A proline sits in a loop of the biofilm growth-associated repressor, flanked by a glutamate and a histidine. Together with nearby strands rich in polar and acidic side chains, it forms the site addressed here by a 94-residue minibinder.

Target sequence: MAKPQNSKTPSAPQPTKPPGTVQDFAEAAECLKTLAHPVRLRIVQMLLHGRYTVGELAQDSGIPDNVGSEHLRLLQRCGFLNSEREGRKVYYQIAEPHLEQLMGCIEGRFLKGDA

Starting binder sequence: MSDLEELRMIVRFYERNIGNRGDRKIEESSASNYVRTINRTIERFIDSDDPEAQELLARLLRLADEAIEKSSEKVAERFAKKQRELEERLKERQ

Predicted structure:
């Protein structure tokens, strides 16, 4: 015996939809697809905690330097990383302020250790 | 996290990544990325009635301008119209 919520009596107002449309999520979806890779999640995690060369990041995951570079370029394309040249070396750093919180949520749900 | 706490975190992030560089140059793609993401943040909070939020947004606009200054004329041209628009909108609320 449910009351209709969309009548125009002076009862509770009808809920409104949140702002946005499906199209507004296109960029977000592409960026989330880019994060949806174990090596790329690990790269972001490492860069949130320190400064590493391409070689060090690749070595951590046991992959060749050129494969590590490709992962970094994908993350840069989404705006998650920026690159900076220092002498002959290129470093990447976190460029999106919300990544630390996002990664904290991921780590808490899937990798939870002692806090 | 409250909106104000989020804005404070965001401002500190960009102060570290843009402001704490001395006069070191920022590559064009990196500067464009910083400016674009800063501008999205300004758009999110520009209608706030909180005076501290408005001060933090003005600081973000100055940080975006600093990233442009540390980069190139090409980046400045790319964002010139948007930066003027945001500056005018922020001044209207003061």
């Amino acid at each position: 015996m449910a009351k209709p919520q969309n009548s125009k009596t002076p009862s509770a107002p009808q809920p409104t939809k949140p702002p946005g449309t499906v199209q507004d999520f296109a960029e977000a979806a592409e960026c989330l697809k880019t994060l949806a890779h174990p090596v790329r999640l690990r790269i972001v995690q490492m860069l949130l905690h320190g400064r590493y060369t391409v070689g060090e990041l690749a070595q951590d995951s046991g992959i060749p330097d050129n494969v590590g570079s490709e992962h970094l370029r994908l993350l840069q394309r989404c705006g998650f990383l920026n690159s900076e040249r220092e002498g002959r070396k290129v470093y990447y750093q976190i460029a999106e302020p919300h990544l630390e919180q996002l990664m904290g949520c991921i780590e808490g749900r899937f990798l939870k250790g002692d806090a | 996290m409250s909106d104000l706490e989020e804005l404070r975190m965001i401002v500190r992030f960009y102060e570290r990544n843009i402001g704490n560089r001395g006069d070191r140059k920022i590559e064009e793609s990196s500067a464009s990325n910083y400016v674009r993401t800063i501008n999205r943040t300004i758009e999110r909070f520009i209608d706030s009635d909180d005076p501290e939020a408005q001060e933090l947004l003005a600081r973000l606009l100055r940080l975006a301008d600093e990233a442009i200054e540390k980069s190139s004329e090409k980046v400045a041209e790319r964002f010139a119209k948007k930066q003027r628009e945001l500056e005018e909108r922020l001044k209207e609320r003061q």

All structures and binding outcomes described here are computed predictions, not measurements.

In the starting model, the binder's first helix lies against target Pro97, a loop runs past target Ser83 to Glu86, and the second helix faces target Gly79 and Asn82. Each step applies one or more swaps to the incumbent, the best design so far, and is judged against it. Swaps always name binder residues.

## Step 1: Met9→Glu

For the Met9→Glu variant, predicted affinity falls sharply relative to the incumbent. Met9, on the binder's first helix, rests against target Pro97. With glutamate there, the model cannot place the binder reliably, so there are no new contacts to inspect. A likely reason is that a carboxylate gives up favorable contact with water and gains little from a nonpolar proline ring.

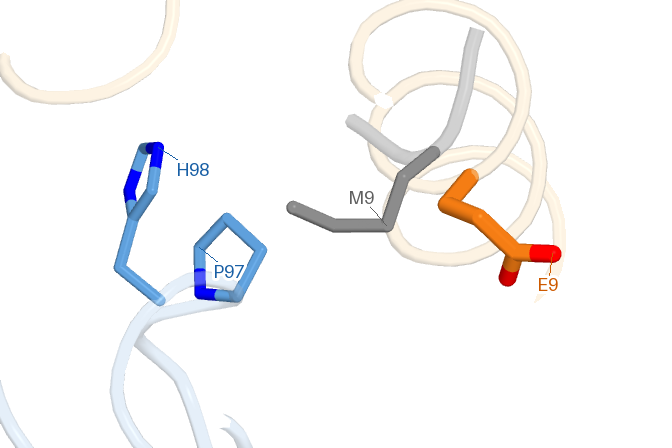
Met9→Glu beside target Pro97 and His98, with the old side chain in gray, the new one in orange and target residues in blue. These views use one predicted model apiece and draw its polar contacts as dashes; the text counts only contacts that most of the models share.

## Step 2: Met9→Leu, Glu27→Lys, Tyr34→Phe

If Met9→Leu, Glu27→Lys and Tyr34→Phe are applied, binding is expected to drop steeply. In the incumbent, binder Met9 meets target Pro97, binder Tyr34 lies against target Asn82, and the binder's loop residue Glu27 hydrogen-bonds to target Ser83 and the backbone of Arg85. The variant has no dependable bound arrangement. The charge reversal is the most drastic change chemically, but its effect cannot be separated from the other two.

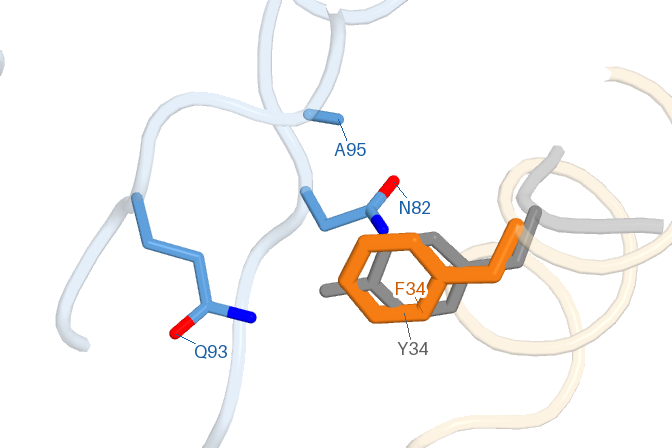
Tyr34→Phe with target Asn82, Gln93 and Ala95.

## Step 3: Met9→Phe, Ile10→Gln, Arg44→Thr

Together, Met9→Phe, Ile10→Gln and Arg44→Thr are predicted to be highly detrimental to binding. Binder Met9 and Ile10 cover target Pro97, with Ile10 also reaching target His98, which binder Arg44 only grazes. Added bulk and polarity may spoil this nonpolar patch, though the variant's placement is too uncertain to show how.

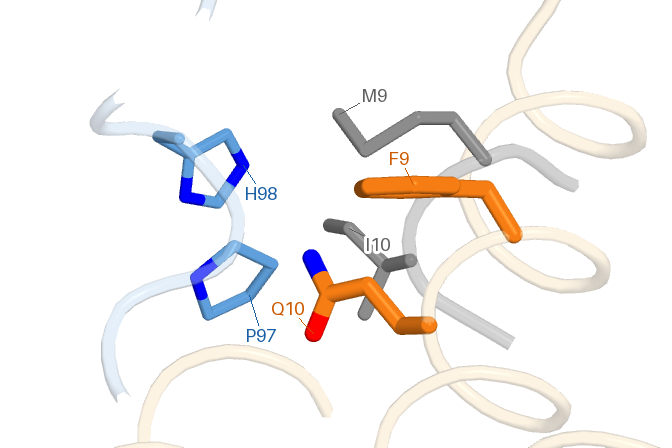
Ile10→Gln and Met9→Phe near target Pro97 and His98.

## Step 4: Phe13→Glu

With Phe13→Glu, computed affinity falls far below the incumbent's. Phe13, on the binder's first helix, spreads its ring across target Ile94, Ala95, Glu96 and Pro97. Glutamate yields no credible complex, plausibly because it removes that broad surface and brings a negative charge near target Glu96.

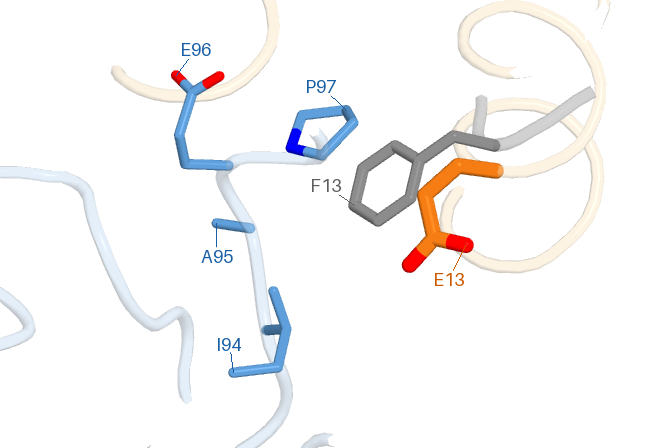
Phe13→Glu with target Ile94, Ala95, Glu96 and Pro97.

## Step 5: Glu6→Thr, Phe13→Met, Asn17→His

If the first helix receives Glu6→Thr, Phe13→Met and Asn17→His, modelled binding goes down a long way. Binder Glu6 hydrogen-bonds to target His98, while binder Asn17 only brushes target Gln93 and Ile94. The variant cannot be positioned with confidence. Methionine keeps binder position 13 nonpolar but lacks a flat ring, which may matter, although any of the swaps could be responsible.

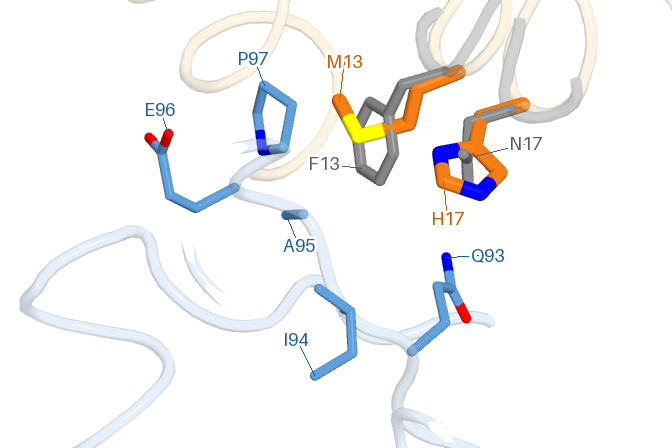
Phe13→Met and Asn17→His, overlaid on the incumbent's pose, with target Gln93 through Pro97.

## Step 6: Glu6→Trp, Phe13→Tyr, Arg40→His

The combination of Glu6→Trp, Phe13→Tyr and Arg40→His is expected to harm binding severely. It alters the binder's hydrogen bond to target His98, its ring against the target's proline loop, and the salt bridge from binder Arg40 to the target's Glu27. Histidine, shorter and mostly uncharged, is probably a poor substitute in that bridge. No trustworthy complex emerges to apportion the loss.

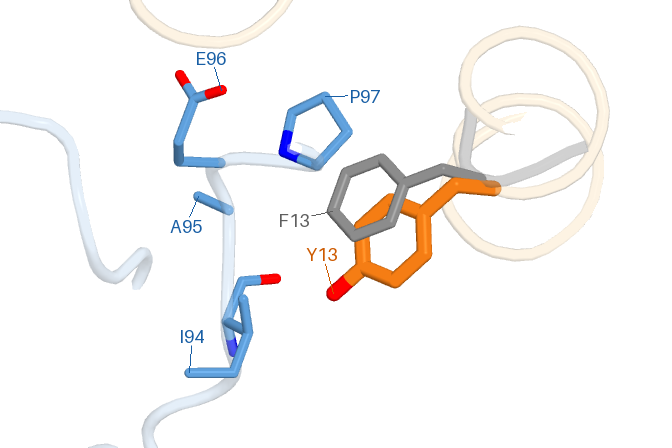
Phe13→Tyr, overlaid on the incumbent's pose, with target Ile94 through Pro97.

## Step 7: Met9→Asp, Arg24→Glu, Glu27→Arg

For the variant carrying Met9→Asp, Arg24→Glu and Glu27→Arg, predicted affinity plunges. Arg24, in the binder's loop, forms salt bridges with target Glu84 and Glu86, so a glutamate there should be repelled. The other swaps put charge beside target Pro97 and replace the hydrogen-bond partner of target Ser83 and Arg85. Each could help explain why the model finds no reliable fit.

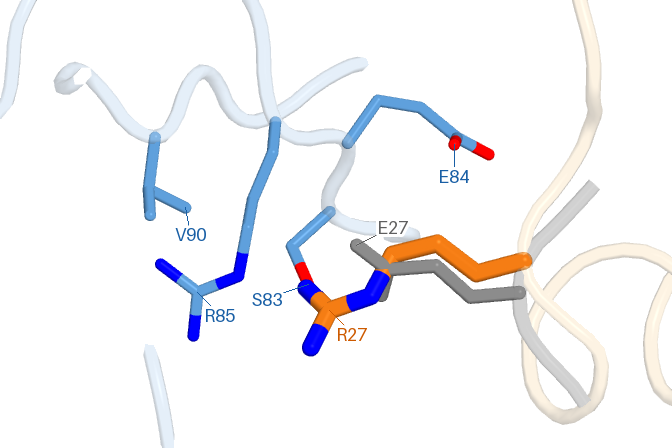
Glu27→Arg with target Ser83, Glu84, Arg85 and Val90.

## Step 8: Asn17→Tyr, Arg24→Lys, Thr37→Lys

Asn17→Tyr, Arg24→Lys and Thr37→Lys are jointly predicted to be beneficial for binding. Binder Tyr17 settles against target Gln93, which the asparagine hardly reached. Binder Lys24 keeps the salt bridges to target Glu84 and Glu86. On the second helix, where Thr37 only skimmed target Glu96, Lys37 forms a salt bridge with it and leans on target Gly79. Binder Tyr34 also gains a hydrogen bond to target Gln93.

Longer side chains seem to turn marginal contacts into useful ones while the loop keeps its charge, though no single swap can take the credit. This variant becomes the incumbent.

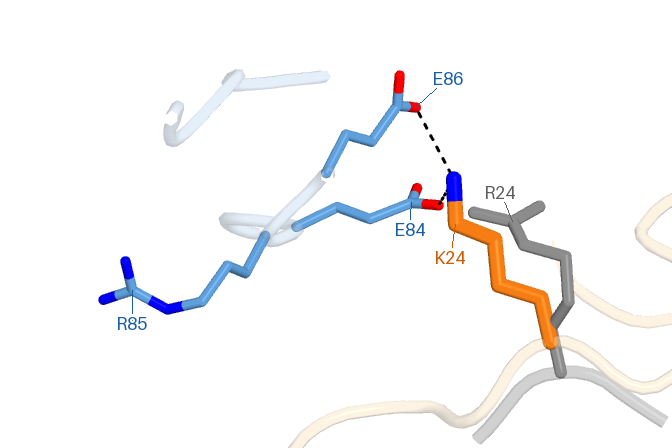
Arg24→Lys with target Glu84, Arg85 and Glu86.

## Step 9: Tyr34→Thr

For the Tyr34→Thr variant, computed affinity rises relative to the incumbent. The tyrosine, on the binder's second helix, lay against target Asn82 and hydrogen-bonded to it and to target Gln93. Threonine retains only the hydrogen bond to Asn82.

Elsewhere, binder Met9 now reaches target His98, and binder Tyr17 hydrogen-bonds to target Asn82. On the other hand, binder Ser30 loses its backbone hydrogen bond to that asparagine, and binder Glu27 approaches the like-charged target Glu84. The smaller side chain may let the binder seat better, but the contacts alone do not establish why. Thr34 is carried forward in the new incumbent.

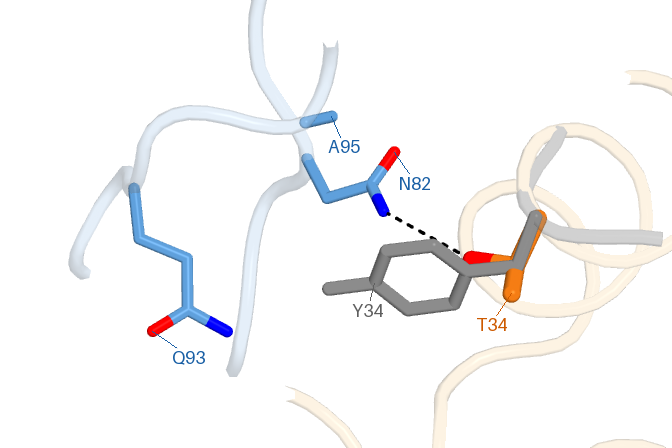
Tyr34→Thr with target Asn82, Gln93 and Ala95.

## Step 10: Ile26→Met, Ser30→Arg, Lys37→Ser

If Ile26→Met, Ser30→Arg and Lys37→Ser are applied, binding is predicted to weaken greatly. Binder Ile26 scarcely meets the target, but binder Ser30 fits against target Asn82 and hydrogen-bonds to target Glu84 and the Ser83 backbone. Arginine may be too large for that spot, and serine at binder position 37 cannot keep the salt bridge to target Glu96. The variant's binding mode is unresolved.

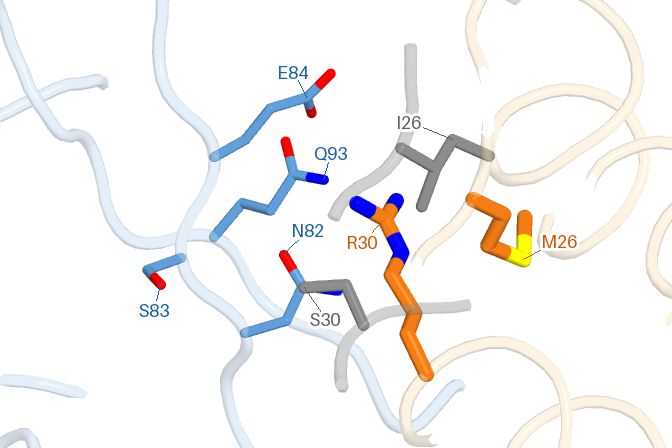
Ser30→Arg and Ile26→Met with target Asn82, Ser83, Glu84 and Gln93.

## Step 11: Met1→Thr

Met1→Thr is expected to be roughly neutral for binding. The binder's first residue only grazes target Gln101, and threonine makes no lasting contact, so little seems to be at stake. The close approach of binder Glu27 to target Glu84 also disappears, without evident benefit. The incumbent keeps Met1.

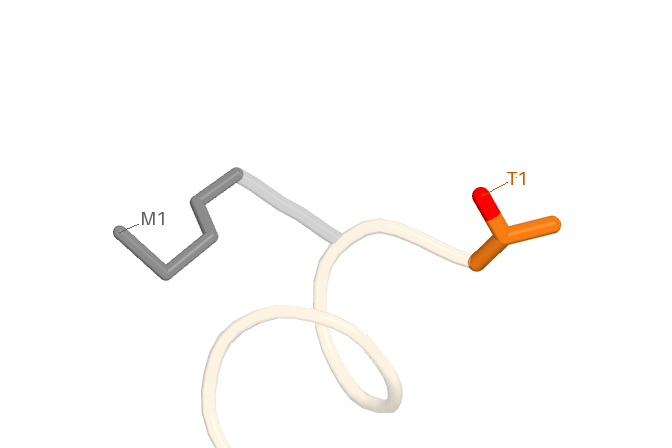
Met1→Thr, with the incumbent overlaid on the variant's pose and no target residue near enough to draw.

## Step 12: Phe13→Tyr

With Phe13→Tyr alone, modelled affinity falls steeply. The tyrosine hydrogen-bonds to the backbone of target Ile94 and still touches target Ala95 and Pro97, but gives up phenylalanine's packing against Ile94 and Glu96. Binder Ile10 comes away from target Pro97, and binder Met9 from target His98.

A regained salt bridge from binder Lys24 to target Glu84 does not compensate, nor does relief of the like-charge pairing at binder Glu27. The added hydroxyl appears to displace the first helix, suggesting that a new hydrogen bond can cost more in packing than it returns.

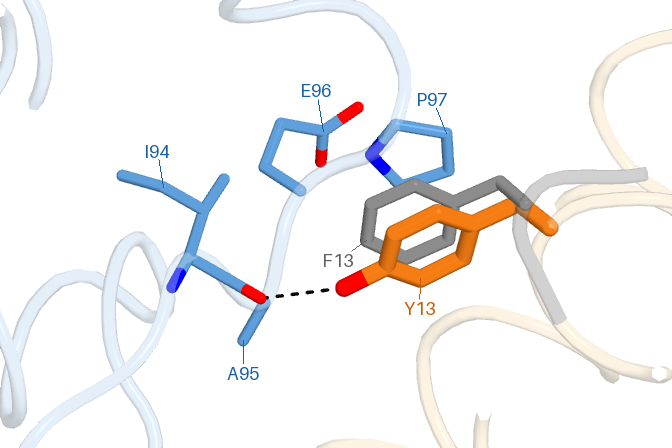
Phe13→Tyr with target Ile94, Ala95, Glu96 and Pro97.

## Step 13: Met1→Ser, Ile10→Gly, Lys24→Trp

If the binder takes Met1→Ser, Ile10→Gly and Lys24→Trp, predicted binding goes down sharply. Glycine removes the side chain that covers target Pro97 and His98 and tends to destabilize helices, while tryptophan cannot replace the salt bridge to target Glu86. These look likelier causes than the swap at the chain's tip, but the model offers no firm placement to check.

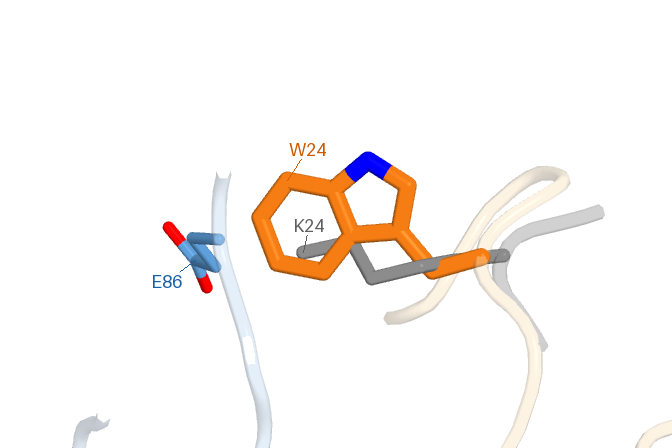
Lys24→Trp, overlaid on the incumbent's pose, with target Glu86.

## Step 14: Tyr17→Asn, Thr34→Tyr, Lys37→Thr

Tyr17→Asn, Thr34→Tyr and Lys37→Thr, all returns to starting residues, are predicted to be detrimental to binding. Binder position 17 loses its hydrogen bonds to target Asn82 and Glu84, and position 37 loses its hold on target Gly79 and Glu96. Binder Tyr34 meets target Asn82, Gln93 and Ala95, and binder Lys24 again pairs with target Glu84, apparently without making up the difference.

This variant differs from the start only by Arg24→Lys, so that swap alone does not account for the incumbent's predicted advantage.

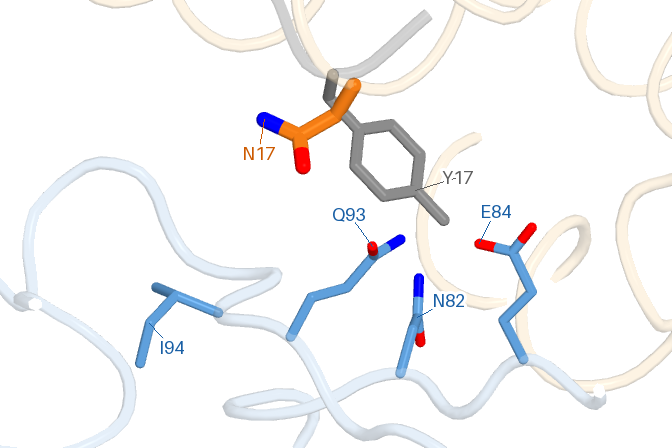
Tyr17→Asn with target Asn82, Glu84, Gln93 and Ile94.

## Step 15: Asn33→Tyr

For the Asn33→Tyr variant, computed affinity drops far below the incumbent's. Asn33, on the binder's second helix, hydrogen-bonds to target Asn82 and the backbone of target Gly79. With tyrosine, no convincing complex forms in the model. A compact amide can both donate and accept hydrogen bonds at close range, where a large ring probably cannot fit.

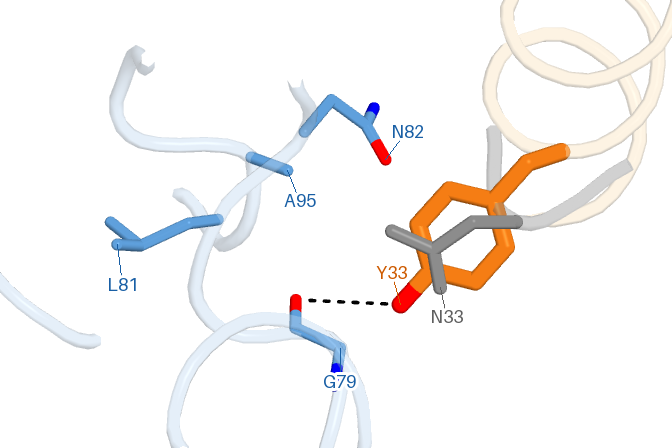
Asn33→Tyr with target Gly79, Leu81, Asn82 and Ala95.

## Step 16: Met1→Gln, Glu6→Asn, Glu27→Asp

If Met1→Gln, Glu6→Asn and Glu27→Asp are applied, binding is expected to decline greatly. Binder Gln1 makes no stable contact, and binder Asn6 preserves the hydrogen bond to target His98. Binder Asp27, however, only brushes target Ser83, losing glutamate's hydrogen bonds to that residue and to the target's Arg85 backbone. Aspartate has the same charge but is one carbon shorter, so lost reach is the leading explanation, though this swap is not tested alone.

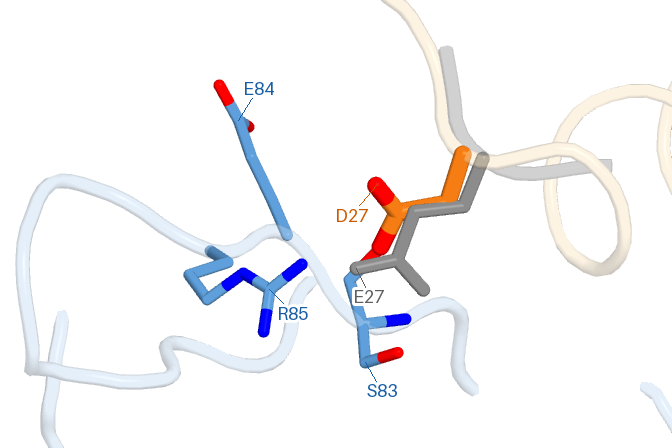
Glu27→Asp with target Ser83, Glu84 and Arg85.

## What this target wants

The best design by prediction is the incumbent from step 9, carrying Asn17→Tyr, Arg24→Lys, Tyr34→Thr and Thr37→Lys.

Final binder sequence: MSDLEELRMIVRFYERYIGNRGDKKIEESSASNTVRKINRTIERFIDSDDPEAQELLARLLRLADEAIEKSSEKVAERFAKKQRELEERLKERQ

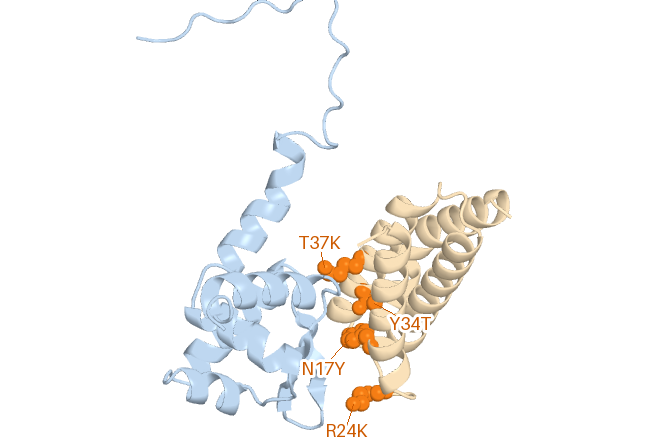
The whole final complex, with the target in pale blue, the binder in pale orange and side chains that differ from the start as orange spheres.

Around target Pro97, the predictions favor a nonpolar patch made of binder Met9, Ile10 and Phe13, bordered by Tyr14 and by a hydrogen-bond partner for target His98 at binder position 6. Along the target's strands, they favor a positive side chain at binder position 24 facing target Glu84 and Glu86, and a glutamate at binder position 27 long enough to reach target Ser83 and Arg85.

Around target Asn82, the preferred arrangement has small polar residues at binder positions 30, 33 and 34, with Tyr17 reaching in from the first helix. Binder Lys37 and Arg40 supply positive partners for target Glu96 and Glu27, respectively.

Single swaps argue against glutamate at binder positions 9 and 13 and against tyrosine at 13 and 33, and they favor threonine over tyrosine at 34. Combined swaps suggest, less certainly, avoiding a polar residue or glycine at position 10, loss of the positive charge at 24, a shorter or positive side chain at 27, and bulk at 30.